# A 75-residue minibinder on a DUF6968 family protein

The starting design is a four-helix minibinder modelled against a DUF6968 family protein from Burkholderiales.

Target sequence: MPRTALRRIIAKRTYDLAAESGTGSRPVTLAISEPQREPGSGSYRCFYRIAGLQYPVLRYAAGADAVQALLLATVNAASLLYTSDEWKQGRLTQHGSRNLDLPAISRVFGEAVPDKTLELVV

Starting design: SAIERQNENQERFDAALERLGKKKGVTADQVISEIVKKPNGALIYNAIQLPELFSPDKISDEELEKLLEKQFDKK

In silico complex, binder last:
């Protein structure tokens, strides 16, 4: 089966995207799929999709178990939404707030990733 | 945009996993499995794919593969 083929969606949320013109708004949907163990390996993948932004997202997070994959998929989705041009422009909101109600990436990665993260980049 | 750069970075990342898999005699999925089962491995693996924590424009495909290999070989 294709790697990006149909995956069962287990959670969805809709955000509001204001038009650049200031006229009207459109939905932005975050969908998180069931974490699944990859055949032939011991890792889990949790796919997530963001639709409605200028650039679509279909990605996954990997984990040693389903819980870890799900948690990291949620954190990664938050990172992509909060770094999007739409959010930076103030157009992406939930119920009128720029707070998207997702886990803060700095709390997850800042404590668990070694202080030598720069060594990984360099 | 960060999302556009992330999409491009993902293709580079997938290619690096395939090359590392061939080098180690395993599949790309097995490379991922080996990395994520180690202490903090899943957090590091996913962090290097995020624009807030990783600057893909500053690193070559060869350097990316070396970073993944370092995590793969980690005790």
């Amino acid at each position: 089966m294709p790697r990006t083929a149909l995956r069962r969606i287990i959670a969805k949320r809709t955000y509001d995207l204001a038009a650049e013109s200031g006229t009207g708004s459109r939905p932005v949907t975050l969908a998180i799929s069931e974490p699944q163990r990859e055949p032939g390996s011991g890792s889990y993948r949790c796919f997530y999709r963001i639709a409605g932004l200028q650039y679509p997202v279909l990605r996954y997070a990997a984990g040693a178990d389903a819980v870890q994959a799900l948690l990291l998929a949620t954190v990664n989705a938050a990172s992509l939404l909060y770094t999007s041009d739409e959010w930076k422009q103030g157009r992406l909101t939930q119920h009128g707030s720029r707070n998207l109600d997702l886990p803060a990436i700095s709390r997850v990665f800042g404590e668990a990733v070694p202080d030598k993260t720069l060594e990984l980049v360099v | 945009s960060a999302i556009e750069r992330q999409n491009e970075n993902q293709e580079r990342f997938d290619a690096a996993l395939e090359r590392l898999g061939k080098k180690k005699g395993v599949t790309a999925d097995q490379v991922i499995s080996e990395i994520v089962k180690k202490p903090n491995g899943a957090l590091i693996y996913n962090a290097i794919q995020l624009p807030e924590l990783f600057s893909p424009d500053k690193i070559s495909d060869e350097e990316l593969e070396k970073l993944l290999e370092k995590q793969f070989d980690k005790k």

The binder's first helix lies against target Y55, V57, R59 and L80. Its second meets the target loop around G42 and the nearby R45. The third helix and the loop after it cover a mostly hydrophobic surface that includes target A62, L72, I105 and F109, and the fourth helix reaches target V121, near the C-terminus.

Structures and outcomes alike are computed predictions, with no assay behind them. Each trial makes one edit to the incumbent, the best design so far, and is judged against it. Edits always name binder residues.

## Around the perimeter of the interface

S33H is predicted to make the binder neither tighter nor looser than the incumbent. The serine, in helix 2, rests on target G42 and hydrogen-bonds to its backbone. Histidine lies against target S41 and G42 and bonds to the backbones of S41 and S43 instead. The exchange appears to be even, and serine stays.

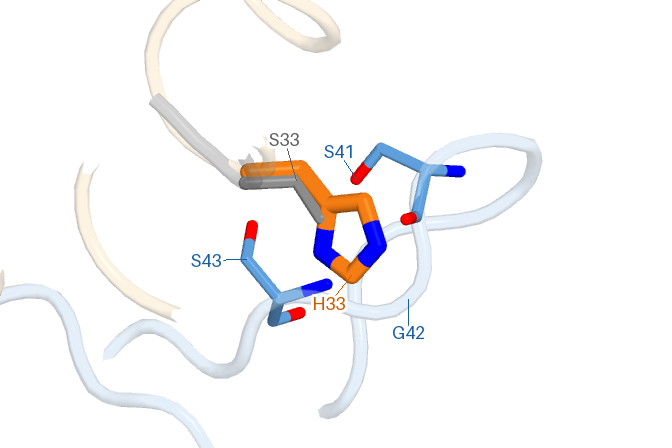
S33H beside target S41, G42 and S43, with the old side chain in gray, the new one in orange and target residues in blue. These views use one predicted model apiece and draw its polar contacts as dashes; some don't hold up in repeat predictions, and the text doesn't count them.

For I3Y, the computed binding outlook is neutral. Isoleucine, in helix 1, contacts target Y55, V57 and S84. Tyrosine keeps Y55 and V57, reaches target Q54 and hydrogen-bonds to target E86, but binder E4 loses its hold on Y55. Gains and losses plausibly cancel, and the edit is not kept.

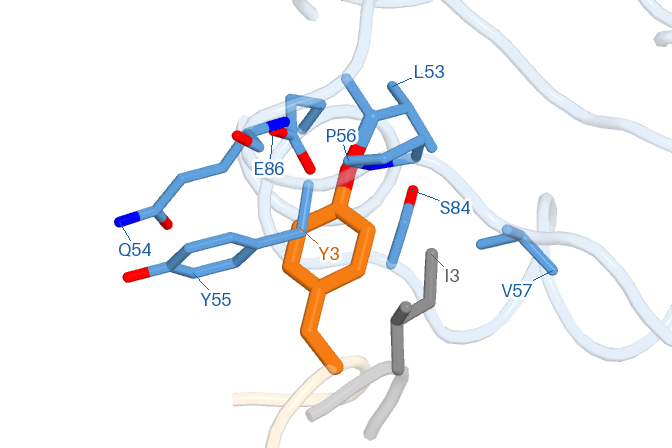
I3Y among target Q54, Y55, V57, S84 and E86.

After L67M, the binder is expected to bind as before. Leucine, in helix 4, sits against target V121, whereas methionine only grazes target L118. A flexible hydrophobic side chain of similar size seems an adequate substitute, but with no advantage the leucine remains.

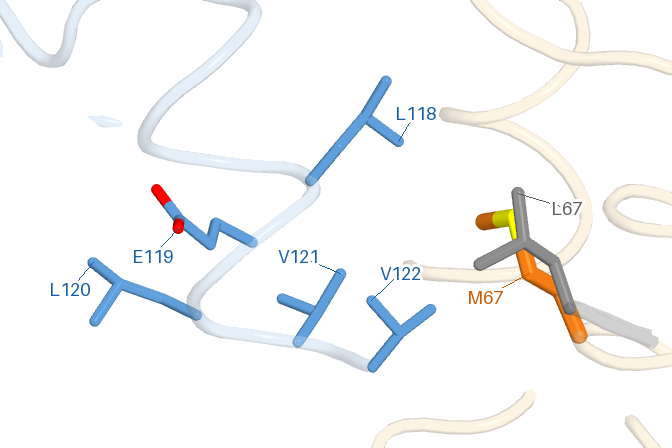
L67M near the target stretch from L118 to V122.

The predicted effect of L43E is that binding gets neither stronger nor weaker. Both side chains touch target F109 from helix 3, glutamate presumably through its methylene groups. Binder S33 loses its bond to target G42, and binder L50 its contact with F109, at no evident net cost. The incumbent is unchanged.

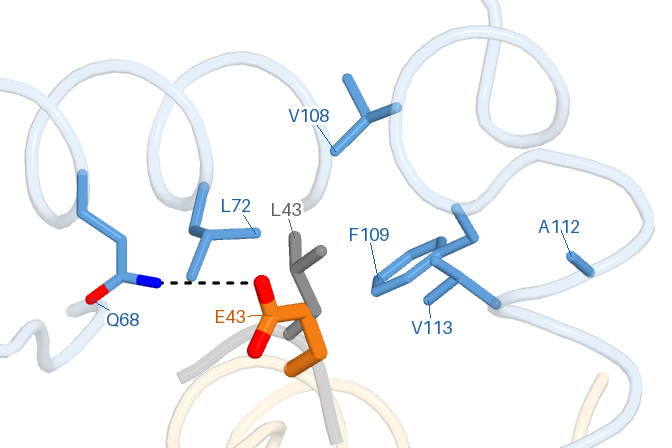
L43E with target Q68, L72, F109 and V113.

## Helix 3 and the loop that follows

Take P51L, which is predicted to hurt binding severely. Proline, in the loop after helix 3, lies against target L80. The leucine variant cannot be placed reliably on the target, so its contacts are unknown. Because proline restricts the backbone, it may be holding this loop in a shape that fits. It is retained.

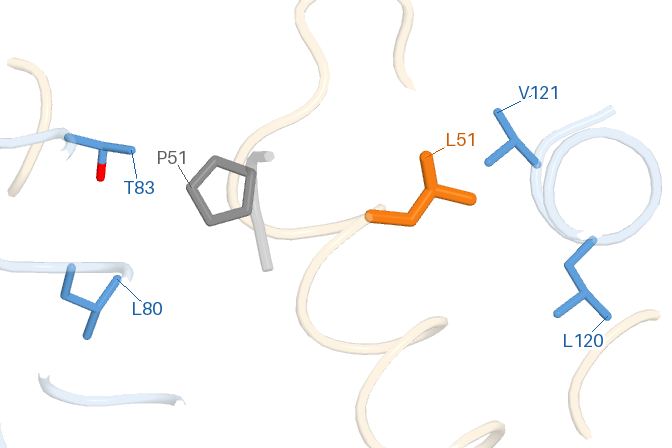
P51L laid onto the earlier design's pose, with target L80, T83, L120 and V121.

Consider N46F, which is expected to worsen binding. Asparagine fits against target A61 and L72 and hydrogen-bonds to the backbone of target A62. With phenylalanine, the binder's placement is uncertain. A reasonable inference is that the ring is too bulky for this part of helix 3, and the edit is dropped.

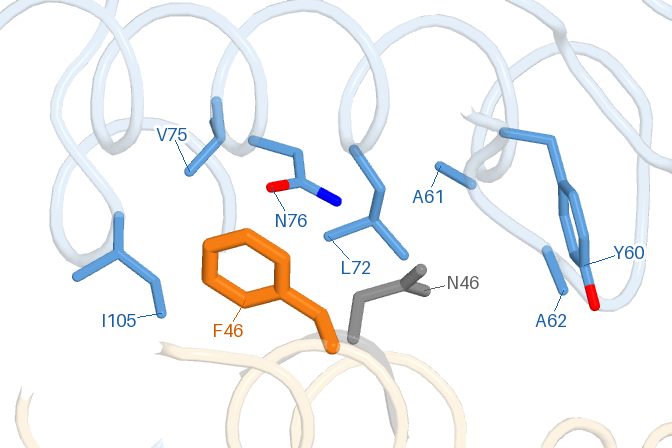
N46F with target A61, A62, L72 and N76.

## Polar side chains on helices 2, 3 and 4

Q30T is predicted to leave the binder about as tight as the incumbent. Glutamine only brushes target G40, and threonine finds no lasting partner. A position so lightly involved probably has little to gain or lose, and the starting design remains the incumbent.

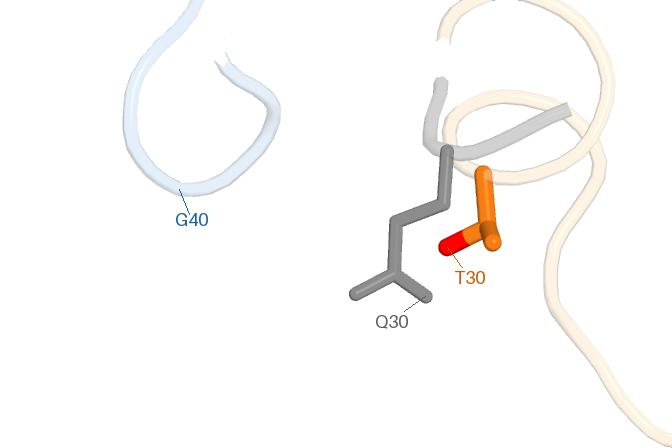
Q30T near target G40.

With S33D, the computed binding outlook is positive. Aspartate keeps serine's bond to the backbone of target G42, adds hydrogen bonds to target S41 and S43, and forms a salt bridge with target R45. Binder I32 also settles against R45. A short carboxylate seems well matched to hydrogen-bond donors beside an arginine, offering a negative charge that serine and histidine lack. The edit is carried forward.

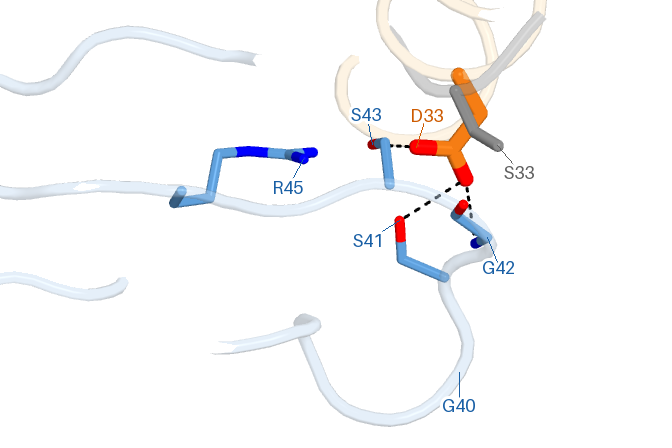
S33D with target S41, G42, S43 and R45.

After N46S, the binder is predicted to bind more tightly. Serine gives up asparagine's contacts with target A61 and A62, stays against L72, touches F109 and hydrogen-bonds to target N76. Taken with the phenylalanine trial, this suggests a cramped site where a small residue lets helix 3 sit more comfortably. The incumbent now carries S33D and N46S.

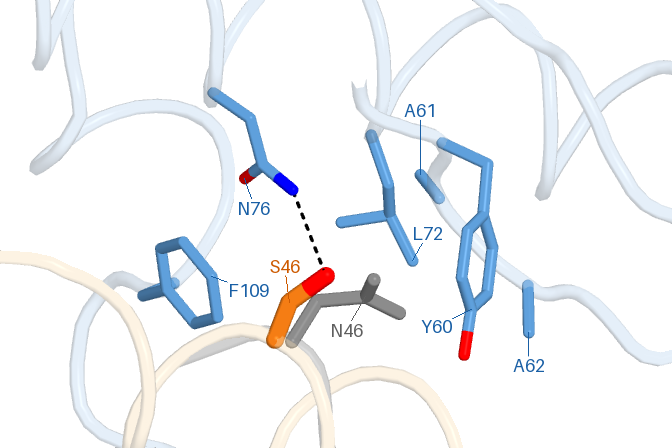
N46S with target A61, A62, L72, N76 and F109.

The expected effect of K70R is that binding gets weaker. Lysine, in helix 4, skims target L120, and arginine makes equally faint contact with target E119 and V122. Elsewhere, binder A2 parts from target S84. The charge is conserved, and these contacts do not explain the result. Lysine stays.

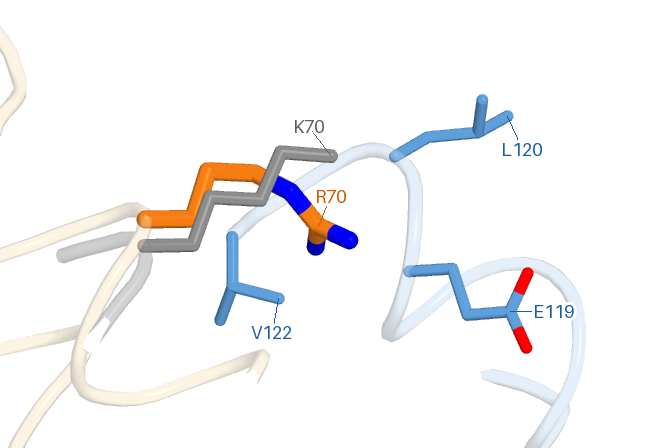
K70R near target E119, L120 and V122.

Turn to D33Y, which is predicted to hurt binding. Tyrosine leans on target G42 and S43 but makes neither aspartate's hydrogen bonds to S41 and S43 nor its salt bridge to R45. Some helix 1 contacts also disappear. Extra surface apparently cannot replace matched polar chemistry here, so aspartate is kept.

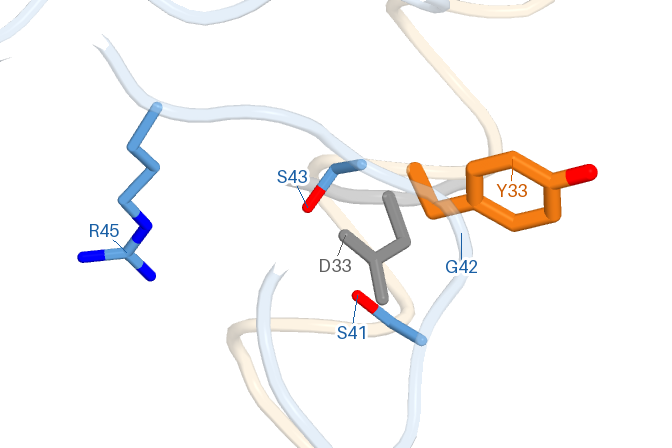
D33Y with target S41, G42, S43 and R45.

## Hydrophobic positions in and behind the interface

Consider L50F, which is expected to worsen binding greatly. Leucine, in the loop after helix 3, contacts target N76, I105 and F109. Phenylalanine keeps I105 and reaches target S79 but leaves N76 and F109, while the binder's N-terminus loses contacts with target Y55 and S84. The rigid ring may fit badly enough to disturb the wider interface. The edit is discarded.

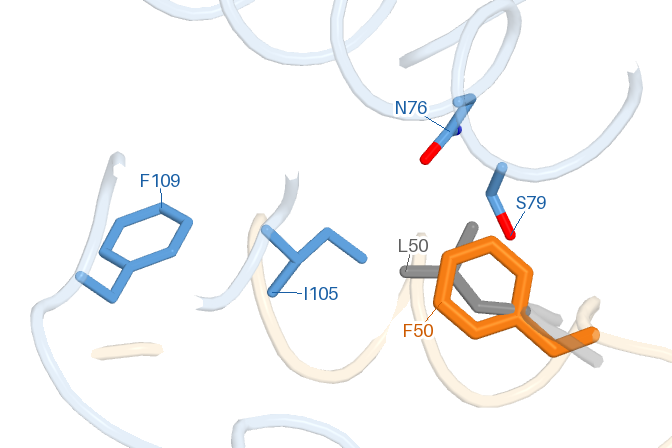
L50F with target N76, S79, I105 and F109.

I3F is predicted to make the binder looser than the incumbent. Isoleucine now nestles among target L53, Y55, V57, L80 and S84. Phenylalanine keeps these and adds target I50 and L81, yet binder S1 loses target Y55, and binder A2 loses target S84 and its backbone hydrogen bond to target D85. As with tyrosine earlier, the ring seems to gain contacts at its neighbours' expense. Isoleucine stays.

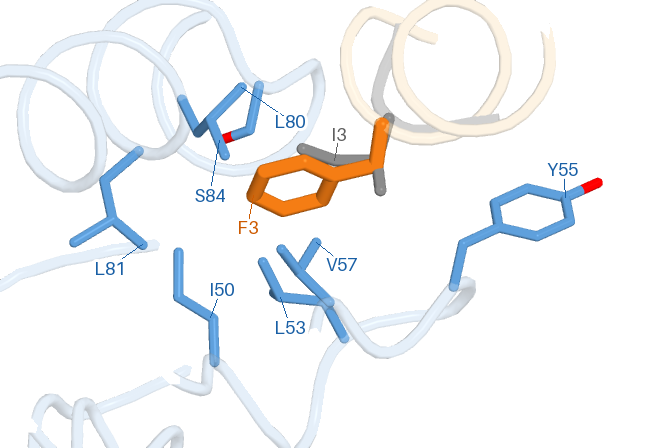
I3F among target I50, L53, Y55, V57, L80, L81 and S84.

For I48P, the computed binding outlook is strongly negative. Neither residue holds a steady contact with the target, but position 48 lies in helix 3, and proline lacks the amide hydrogen that a helix uses. The binder shifts, forming new bonds to target Y48 and R59 while its N-terminus loses contacts with target Y55, S84 and D85. A distorted helix is the probable cause, and the edit is dropped.

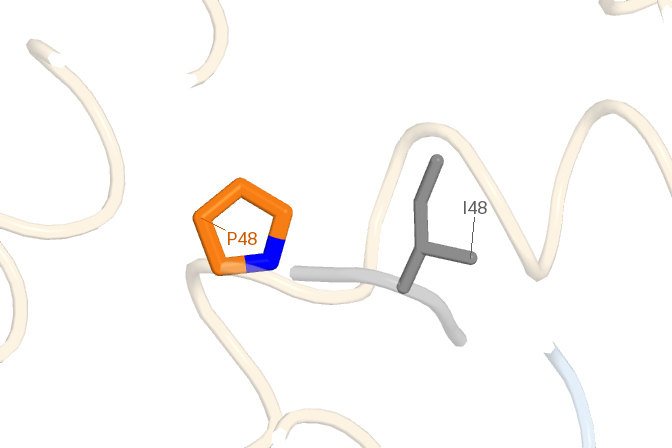
I48P with the old binder laid onto the new pose and no target residue close enough to draw.

After L67I, the binder is expected to bind much more loosely. Leucine's contact with target V121 disappears, and isoleucine makes no stable replacement. That alone cannot explain the drop, since methionine also leaves V121 without a predicted penalty. Isoleucine branches next to the backbone and may disturb the packing of helix 4, though the contacts do not show this. Leucine remains.

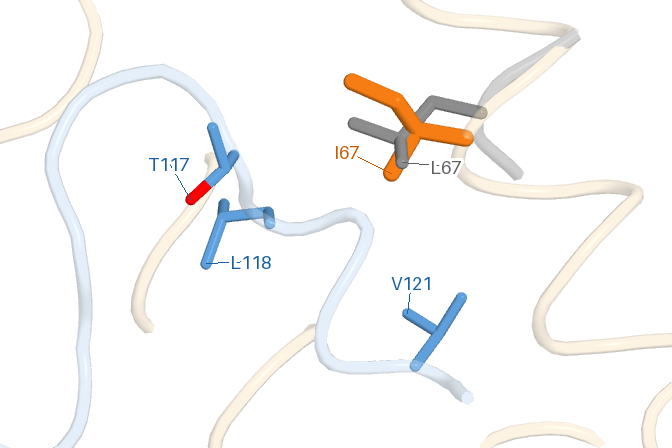
L67I near target T117, L118 and V121.

## Helix 1 and target R59

The modelled effect of Q6E is that binding gets much weaker. Glutamine touches target L80, and its backbone hydrogen-bonds to target R59. Glutamate keeps both interactions and adds a salt bridge to R59, but binder S1, A2 and I3 lose contacts with target Y55, S84 and V57, respectively. The new pairing may pull helix 1 out of place, or a charge beside L80 may be costly to desolvate. Glutamine is retained.

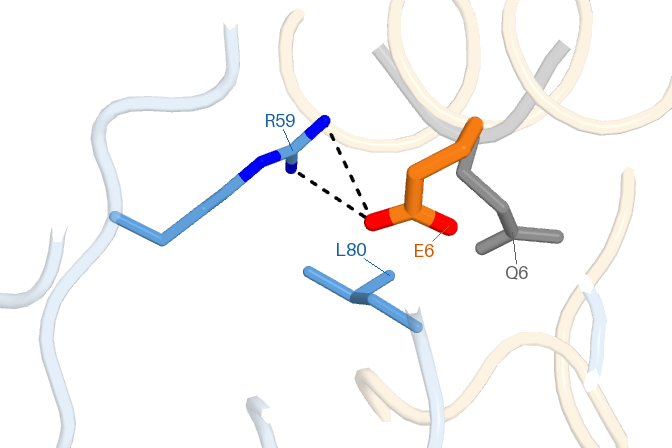
Q6E with target R59 and L80.

Take Q10F, which is predicted to help binding. Glutamine hydrogen-bonds to target R59, whereas phenylalanine lies against both R59 and target L80. Binder Q6 loses its backbone bond to R59, but the arginine gains a salt bridge with binder D14 and a hydrogen bond with binder Q49. An aromatic face suits both arginine and leucine, and probably adds packing while other residues take over the polar role. Q10F joins the incumbent.

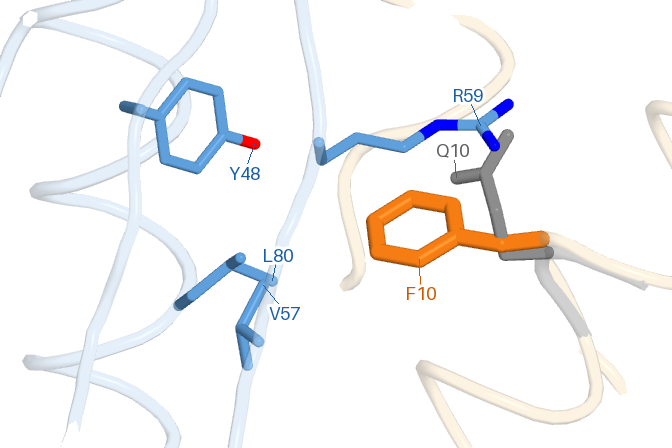
Q10F with target Y48, V57, R59 and L80.

## The target's serine loop and helical face

Consider D33Q, which is expected to worsen binding sharply. Glutamine touches target S41 and G42, without aspartate's hydrogen bonds or its salt bridge to R45. Binder I32, V36 and S46 also come away from target R45, A64 and L72, respectively. Polarity alone seems insufficient, since the longer, neutral amide does not reproduce the carboxylate's network. Aspartate stays.

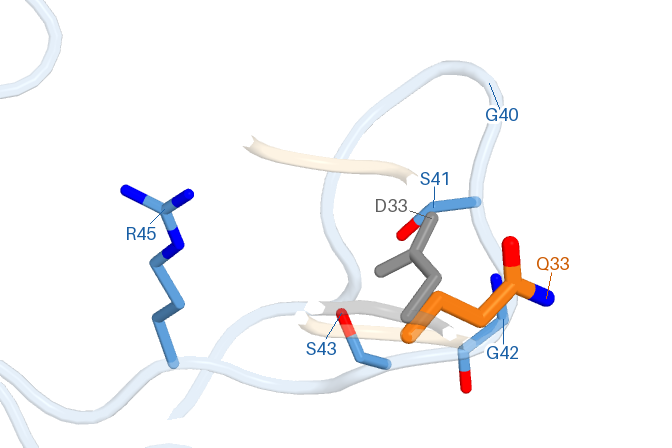
D33Q with target S41, G42, S43 and R45.

L50M is predicted to make the binder tighter than the incumbent. Methionine keeps leucine's contacts with target N76 and I105, gives up F109, and reaches V75 and S79. Binder Y45 gains packing against target Y60, while binder P51 leaves S79. An unbranched, flexible chain may follow this surface better than leucine or the stiffer phenylalanine. The edit is carried forward.

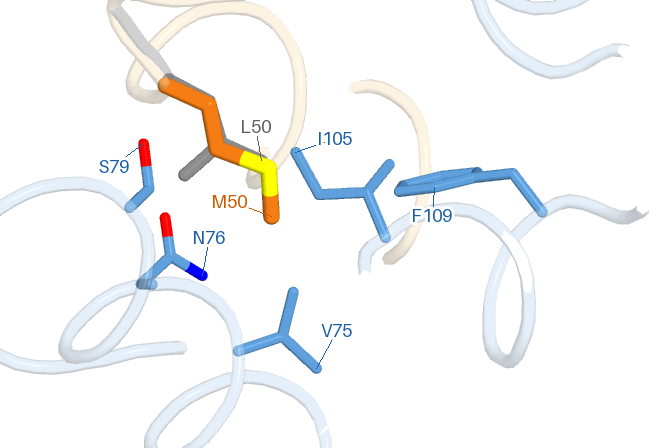
L50M with target V75, N76, S79, I105 and F109.

## The assembled interface

The best design overall combines Q10F, S33D, N46S and L50M. It is predicted to bind far better than the starting design, and its interface is modelled with confidence.

Final design: SAIERQNENFERFDAALERLGKKKGVTADQVIDEIVKKPNGALIYSAIQMPELFSPDKISDEELEKLLEKQFDKK

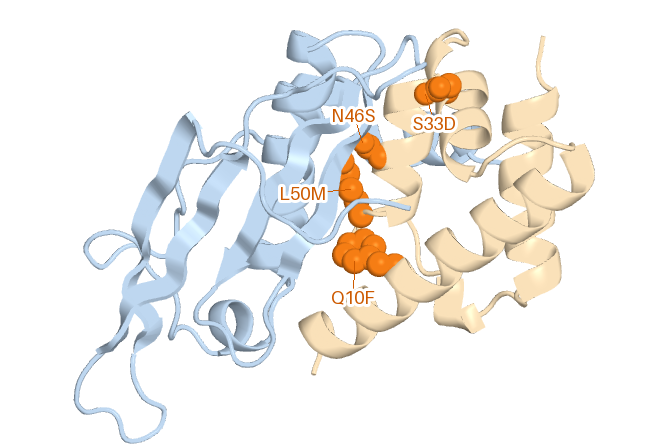
The final complex, with the target in pale blue, the binder in pale orange and the side chains changed by Q10F, S33D, N46S and L50M as orange spheres.

## What the target wants from a binder

At the target's S41, S43 and R45, the predictions favor a short acidic side chain. Aspartate at binder position 33 does better than serine, tyrosine or glutamine, and histidine only matches serine. Opposite target L72, they favor a small residue at position 46, with serine ahead of asparagine and phenylalanine behind both.

On the hydrophobic surfaces, shape appears to matter more than bulk. The predictions favor flexible methionine at position 50, over target V75, N76, S79 and I105, followed by proline at 51 against target L80. Isoleucine suffices at position 3, against target Y55 and V57. An aromatic ring is favored at position 10, where it spans target R59 and L80 while binder D14 and Q49 supply the arginine's polar partners.

The predictions disfavor phenylalanine at binder positions 3, 46 and 50, proline at 48 and leucine at 51. They also disfavor the seemingly mild Q6E, L67I and K70R. A new salt bridge or a larger contact patch is best judged by whether the rest of the binder, particularly the start of helix 1, stays seated on the target.